Interviewer: What is the target?

Designer: An acyl carrier protein from Cytobacillus, or possibly one domain of it. The binder is a 124-residue nanobody.

Interviewer: The target sequence is: MEEKILEIIRGTLEDNESELNINSNLQELGLDSTNIVEILIECELIFDIDVLDNDLNLDDFNNVEDIINYIETLAT

The starting nanobody, numbered sequentially rather than by an antibody scheme, is: QVKLEESGGGLVQAGGSLRLSCAASERSLGIYAMAWFRQAPGAEREFVAVINIRTGSTYYADSVKGRFTISRDNAKVTVYLQMNNLKREDTAVYFCAVIIIREVGNDPSVYWYWGQGTQVTVSS

Backbone model:
């Protein structure tokens, strides 16, 4: 699951030279709220989860690990 | 292959309301979600709202929460954006987007399709 989520995030980035790992900061990667929503929708489609519910708060996402933890919580 | 028809844009005074519509031309495409984005002159495209057609869940950008409402019709091929208490900052071209899943064997692929946009202008 983690590897697939990282692959999705990499596909959203325009810069192939940036290091991407679970500790990467989303703002430093150039990911805004639009990009984060796109990543979450891609994850929903692949993992068959509902990422766009009432408890979602984009302010909780600071690094890549936050996205991974959110997705893993929904998939469990 | 998906044709999107946006409508409902126009000129409105600040504090006023508009309702945008987006219709997908084909019903059988496995539409998963529909969204609205906007782009003001010289700015980057900004997320506005999204509705998951499968679940009915919605999510909004903070800048429009409480003022805009995304909804769908019973056929699930048309979505609306009700825009209330409009501000000059809402002036932009509004784009509808459709997210479609296509399955090739057991390997689903995700596709984004975009409309041509509809102008919303909020005057004081």

What is the site like?

Designer: It spans helices and loops, mixing hydrophobic target residues such as I41, L45 and L52 with acidic ones such as E38, E44 and D50. Every structure here, and every gain, loss or tie, is computed rather than measured.

Interviewer: The first round mutates the nanobody with T58W/W112L. What happens?

Designer: The modelled interface deteriorates. In the parent, the best design so far, W112 in CDR3 rests against target E38 and I41, while T58 only grazes target L52. Leucine offers less surface than tryptophan, but the variant has no reliable pose to confirm that explanation.

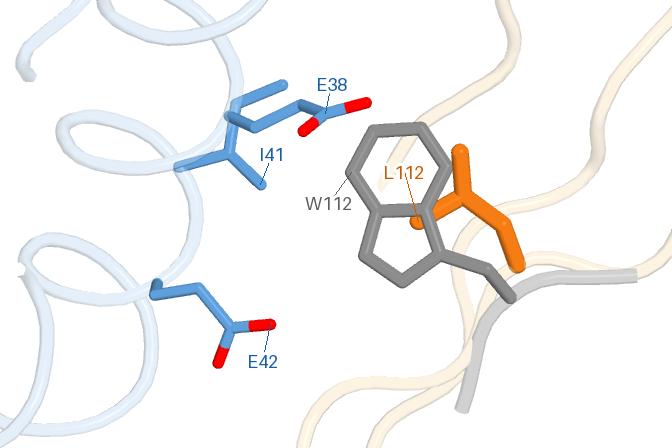
W112L overlaid on the parent's pose near target E38, I41 and E42, with the old side chain gray, the new orange and the target blue. These views use one predicted model apiece and draw its polar contacts as dashes; the description keeps to bonds found in a majority of the models.

Interviewer: And Y32I/Y59K?

Designer: That pair is predicted to impair binding. Y32 in CDR1 hydrogen-bonds to target E44, and Y59 in CDR2 lies against target L56 and L58. Isoleucine cannot make that bond and lysine brings charge near leucines, though the uncertain pose leaves the cause open.

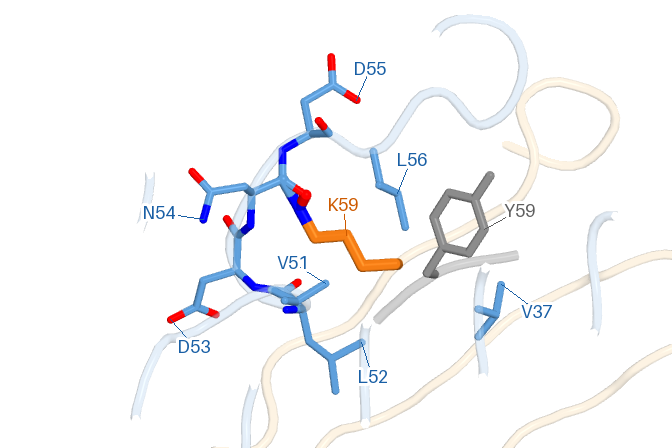
Y59K near target V37, L52 and L56.

Interviewer: What about Y32E/R54G/S57Y?

Designer: The modelled interface improves greatly, and this becomes the parent. Binder positions 32 and 54 give up a hydrogen bond and a salt bridge to target E44, with E32 touching target L45 instead. Y57 leans on target D50, where serine made a hydrogen bond. The pose shifts, bringing binder V50 onto target I41 and I99 onto target L45. That hydrophobic fit may outweigh the lost bonds, but no single mutation can be credited.

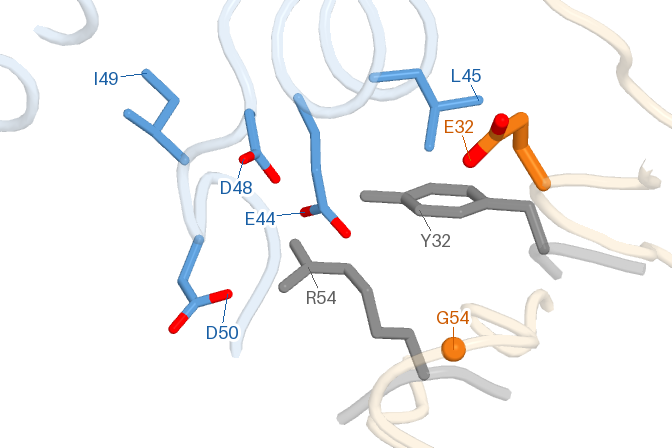
Y32E and R54G near target E44, L45 and D48.

Interviewer: How does V50M/N52M/W112V fare?

Designer: It is predicted to be very harmful. The parent's V50 contacts target I41, its N52 hydrogen-bonds to target E44, and W112 covers target E38, I41 and E42, hydrogen-bonding to the last. The replacements probably forfeit both bonds, but no dependable pose emerges.

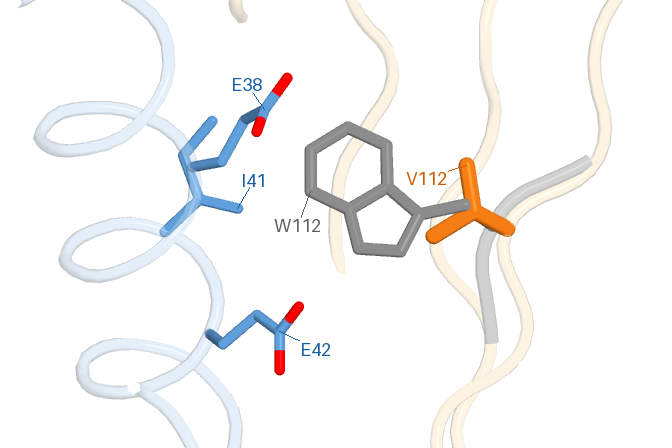
W112V overlaid on the parent's pose beside target E38, I41 and E42.

Interviewer: Next is G54R/V110P.

Designer: This is predicted to improve binding, and both mutations carry forward. The contacts don't explain it: neither residue at 54 steadily touches the target here, and proline meets target E42 and I46 as valine does. Added positive charge or a stiffer CDR3 might contribute.

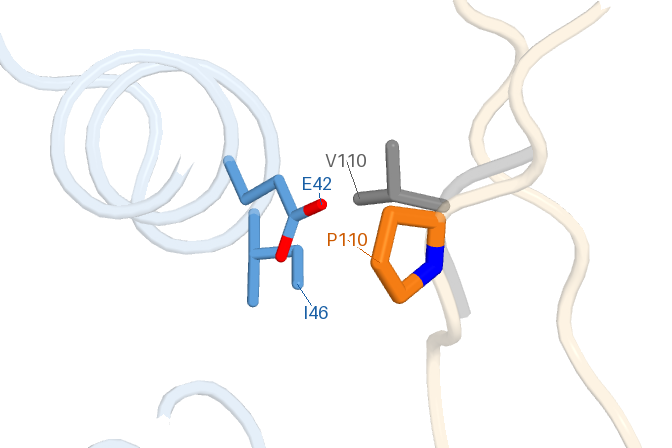
V110P beside target E42 and I46.

Interviewer: What does N52H/Y57F do?

Designer: The modelled interface deteriorates. Histidine keeps the hydrogen bond to target E44, while the ring at 57 moves from target D50 to L52. Binder Y59 loses target L56 and I101 loses target I46, so the fit may be disturbed beyond the mutated positions.

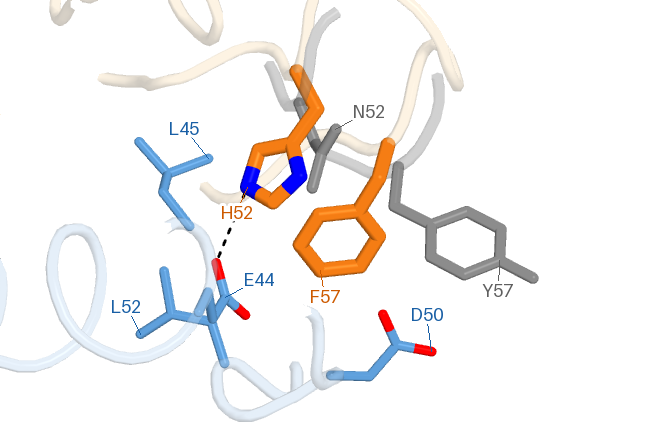
N52H and Y57F near target E44, D50 and L52.

Interviewer: And N52S/I99V?

Designer: Predicted binding is severely impaired. Serine scarcely reaches target E44, losing asparagine's hydrogen bond, while V99 still touches target L45. The missing bond is a plausible cause, although valine also has less hydrophobic surface.

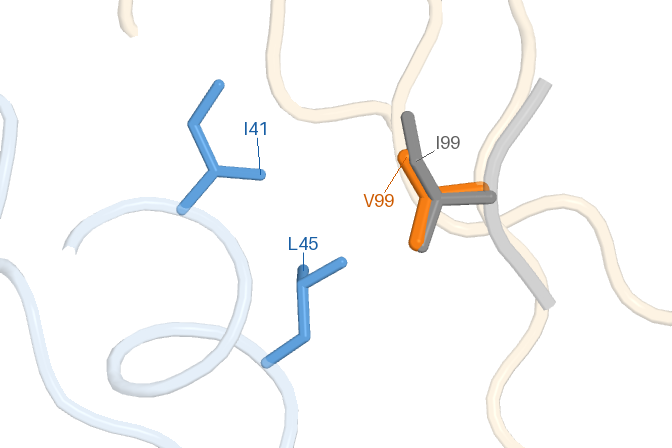
I99V near target I41 and L45.

Interviewer: What comes of I101K/E103Y/P110V?

Designer: The modelled interface is essentially unchanged, so the parent stays. Lysine exchanges contact with target L45 and I46 for a hydrogen bond to L45's backbone. V110 adds contact with that leucine, perhaps compensating. Neither residue at 103 engages the target steadily.

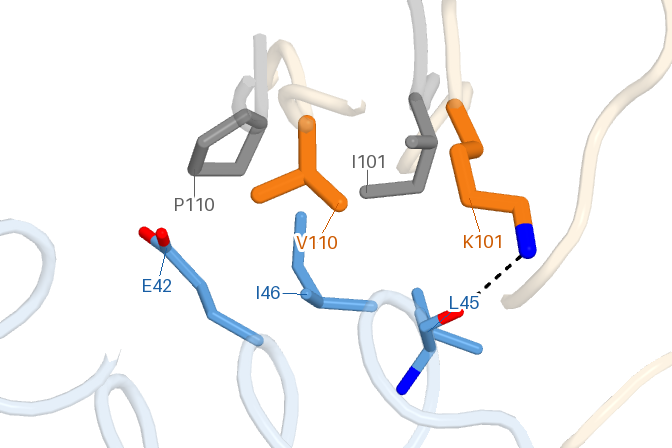
P110V and I101K beside target E42, L45 and I46.

Interviewer: And I101V/P108L?

Designer: They are predicted to be harmless, without displacing the parent. V101 still reaches target L45 and I46. L108 retains the contact with target I46 and the hydrogen bond to target K4, which uses the binder's backbone and so needs no particular side chain.

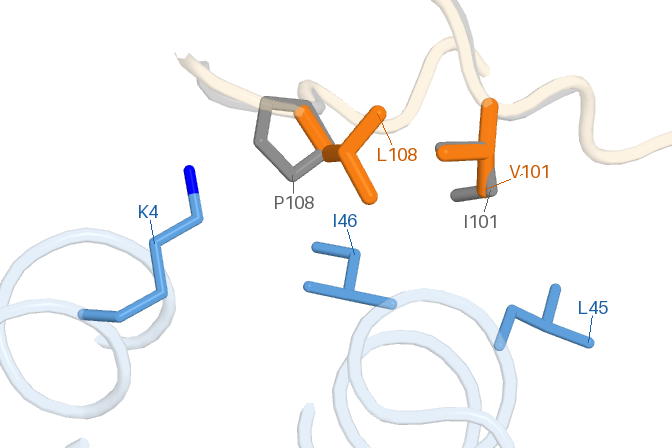
I101V and P108L near target K4, L45 and I46.

Interviewer: How about Y57G/Y59E?

Designer: This round is predicted to be harmful. Glycine abandons target D50. Y59 spans target L52, D53 and L56, whereas glutamate keeps only L52 and brings negative charge to an acidic loop. Framework F47 also loses its side-chain contact with target T34.

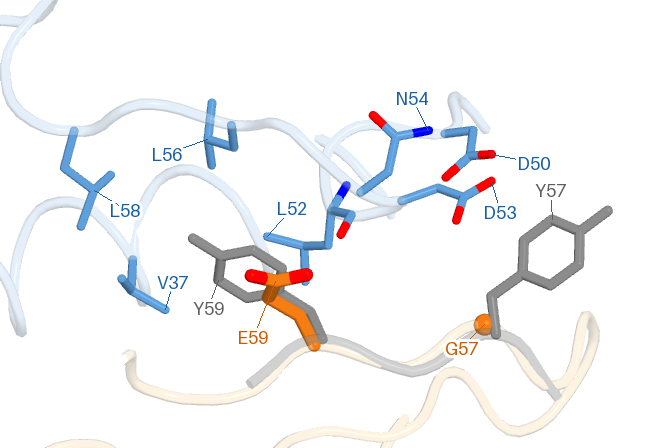
Y59E and Y57G near target D50, L52, D53 and L56.

Interviewer: What follows from E32L/Y59I/I101R?

Designer: The modelled interface deteriorates sharply, with no trustworthy pose. The parent's E32 and I101 both touch target L45, and Y59 covers the target's L52 loop. Losing the tyrosine is one suspect, since the earlier variants lacking it also suffer, but it never changes alone.

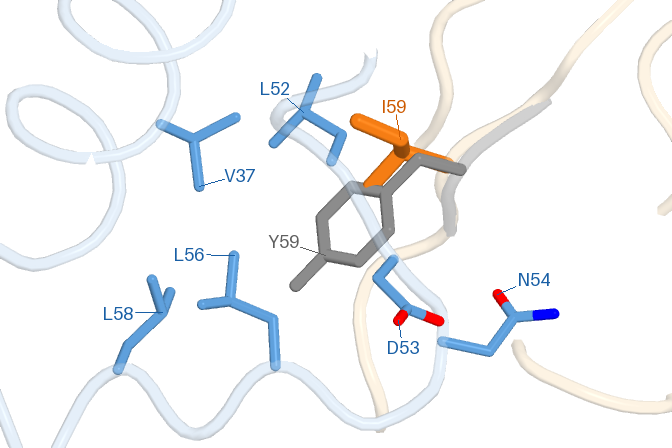
Y59I overlaid on the parent's pose near target L52, D53 and L56.

Interviewer: And I99W/P110G?

Designer: They are predicted to impair binding badly. Tryptophan may be too bulky where I99 meets target L45, and glycine removes the ring lying against target E42 and I46. Both ideas are inferences, as the variant cannot be placed with confidence.

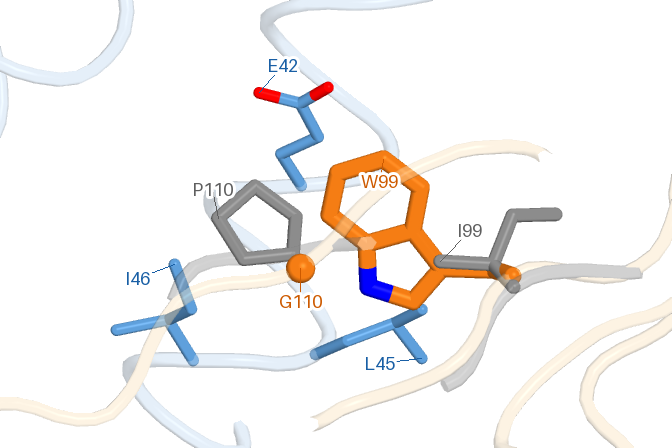
I99W and P110G overlaid on the parent's pose near target E42, L45 and I46.

Interviewer: What about Y57R/S109Y?

Designer: The pair is predicted to be helpful and gives a new parent. Arginine keeps tyrosine's contact with target D50, adding a salt bridge to it and a hydrogen bond to target L52's backbone. Y109 settles against target E7, where serine only brushes target K4, and binder P108 gains contact with that lysine. Either mutation could drive the gain.

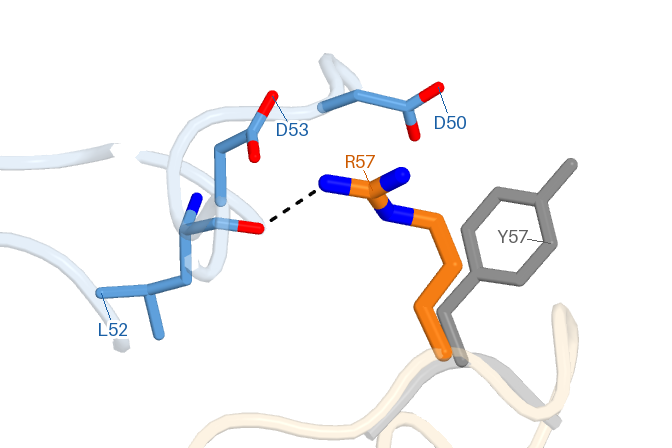
Y57R beside target D50, L52 and D53.

Interviewer: How does E32M/R57K compare?

Designer: Predicted binding is about level, and the parent remains. Methionine touches target L45 as glutamate does. Lysine preserves the salt bridge to target D50 but loses the backbone hydrogen bond, suggesting that charge matters more than that bond.

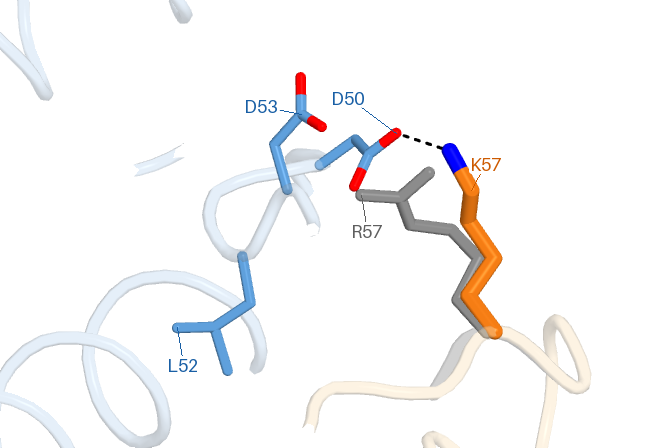
R57K beside target D50, L52 and D53.

Interviewer: And E32K/R102L/P110V?

Designer: These are predicted to be harmless, but aren't kept. Despite the reversed charge, K32 still contacts target L45. Position 102 has no steady partner either way, and V110 retains target E42 and I46, though binder P108 loses some contact with target K4.

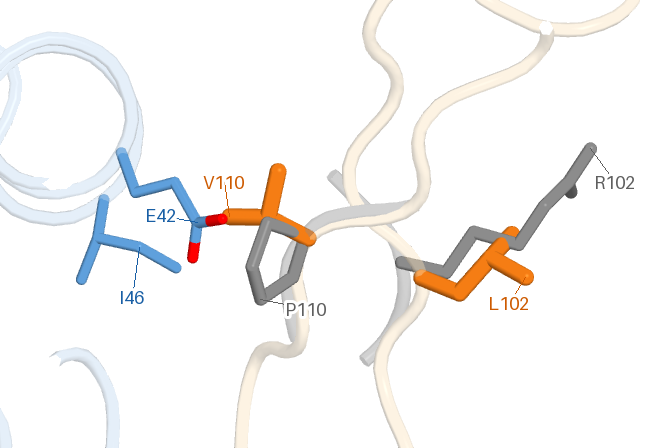
P110V and R102L, with target E42 and I46.

Interviewer: What does R57Y/Y59E give?

Designer: The modelled interface deteriorates markedly. Y57 touches target D50 and D53, but the salt bridge and backbone bond disappear. E59 keeps target L52 while losing V37, D53 and L56. Together they make CDR2 more negative opposite an acidic loop, which probably adds repulsion.

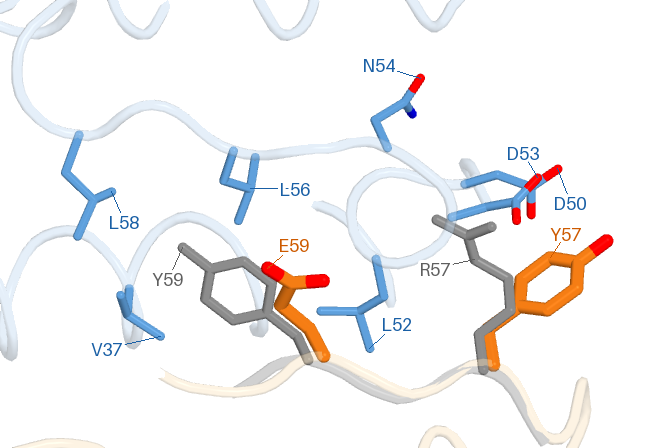
Y59E and R57Y near target V37, D50, L52, D53 and L56.

Interviewer: Which design is best overall?

Designer: The one carrying Y32E/S57R/S109Y/V110P, with a confident modelled interface and far better predicted binding than the start. Its R54, removed and then restored, forms a salt bridge with target D48 in the final model.

Its sequence is: QVKLEESGGGLVQAGGSLRLSCAASERSLGIEAMAWFRQAPGAEREFVAVINIRTGRTYYADSVKGRFTISRDNAKVTVYLQMNNLKREDTAVYFCAVIIIREVGNDPYPYWYWGQGTQVTVSS

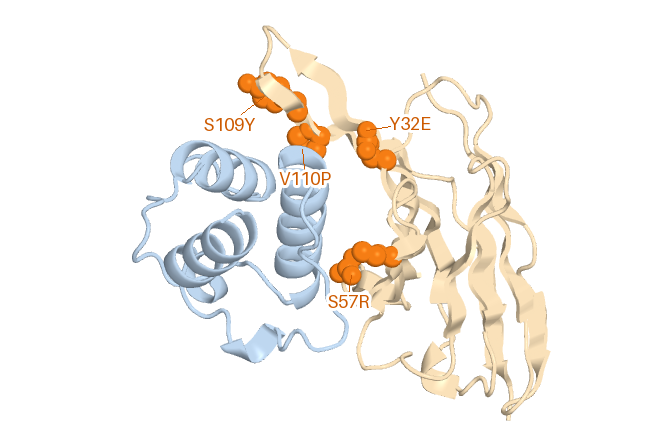
The final complex, with the target pale blue, the binder pale orange and side chains differing from the start as orange spheres.

Interviewer: So what does this target want from a binder?

Designer: The predictions favor hydrophobic cover for target I41, L45 and I46, supplied by binder V50, I99, I101 and proline or valine at 110. They favor keeping the large aromatics, W112 over target E38, I41 and E42, and Y59 over V37, L52 and L56. The acidic edge suits a hydrogen-bond donor at binder 52 that reaches target E44, preferably asparagine, and arginine or lysine at 57 for target D50. Binder Y109 extends the interface to target E7, while positions 32, 101 and 108 allow some variety.

The predictions disfavor variants that shrink W112, replace Y59, especially with an acid, shorten N52, or pair bulk at 99 with glycine at 110. Because mutations always come in groups, each of these single-position preferences remains an inference.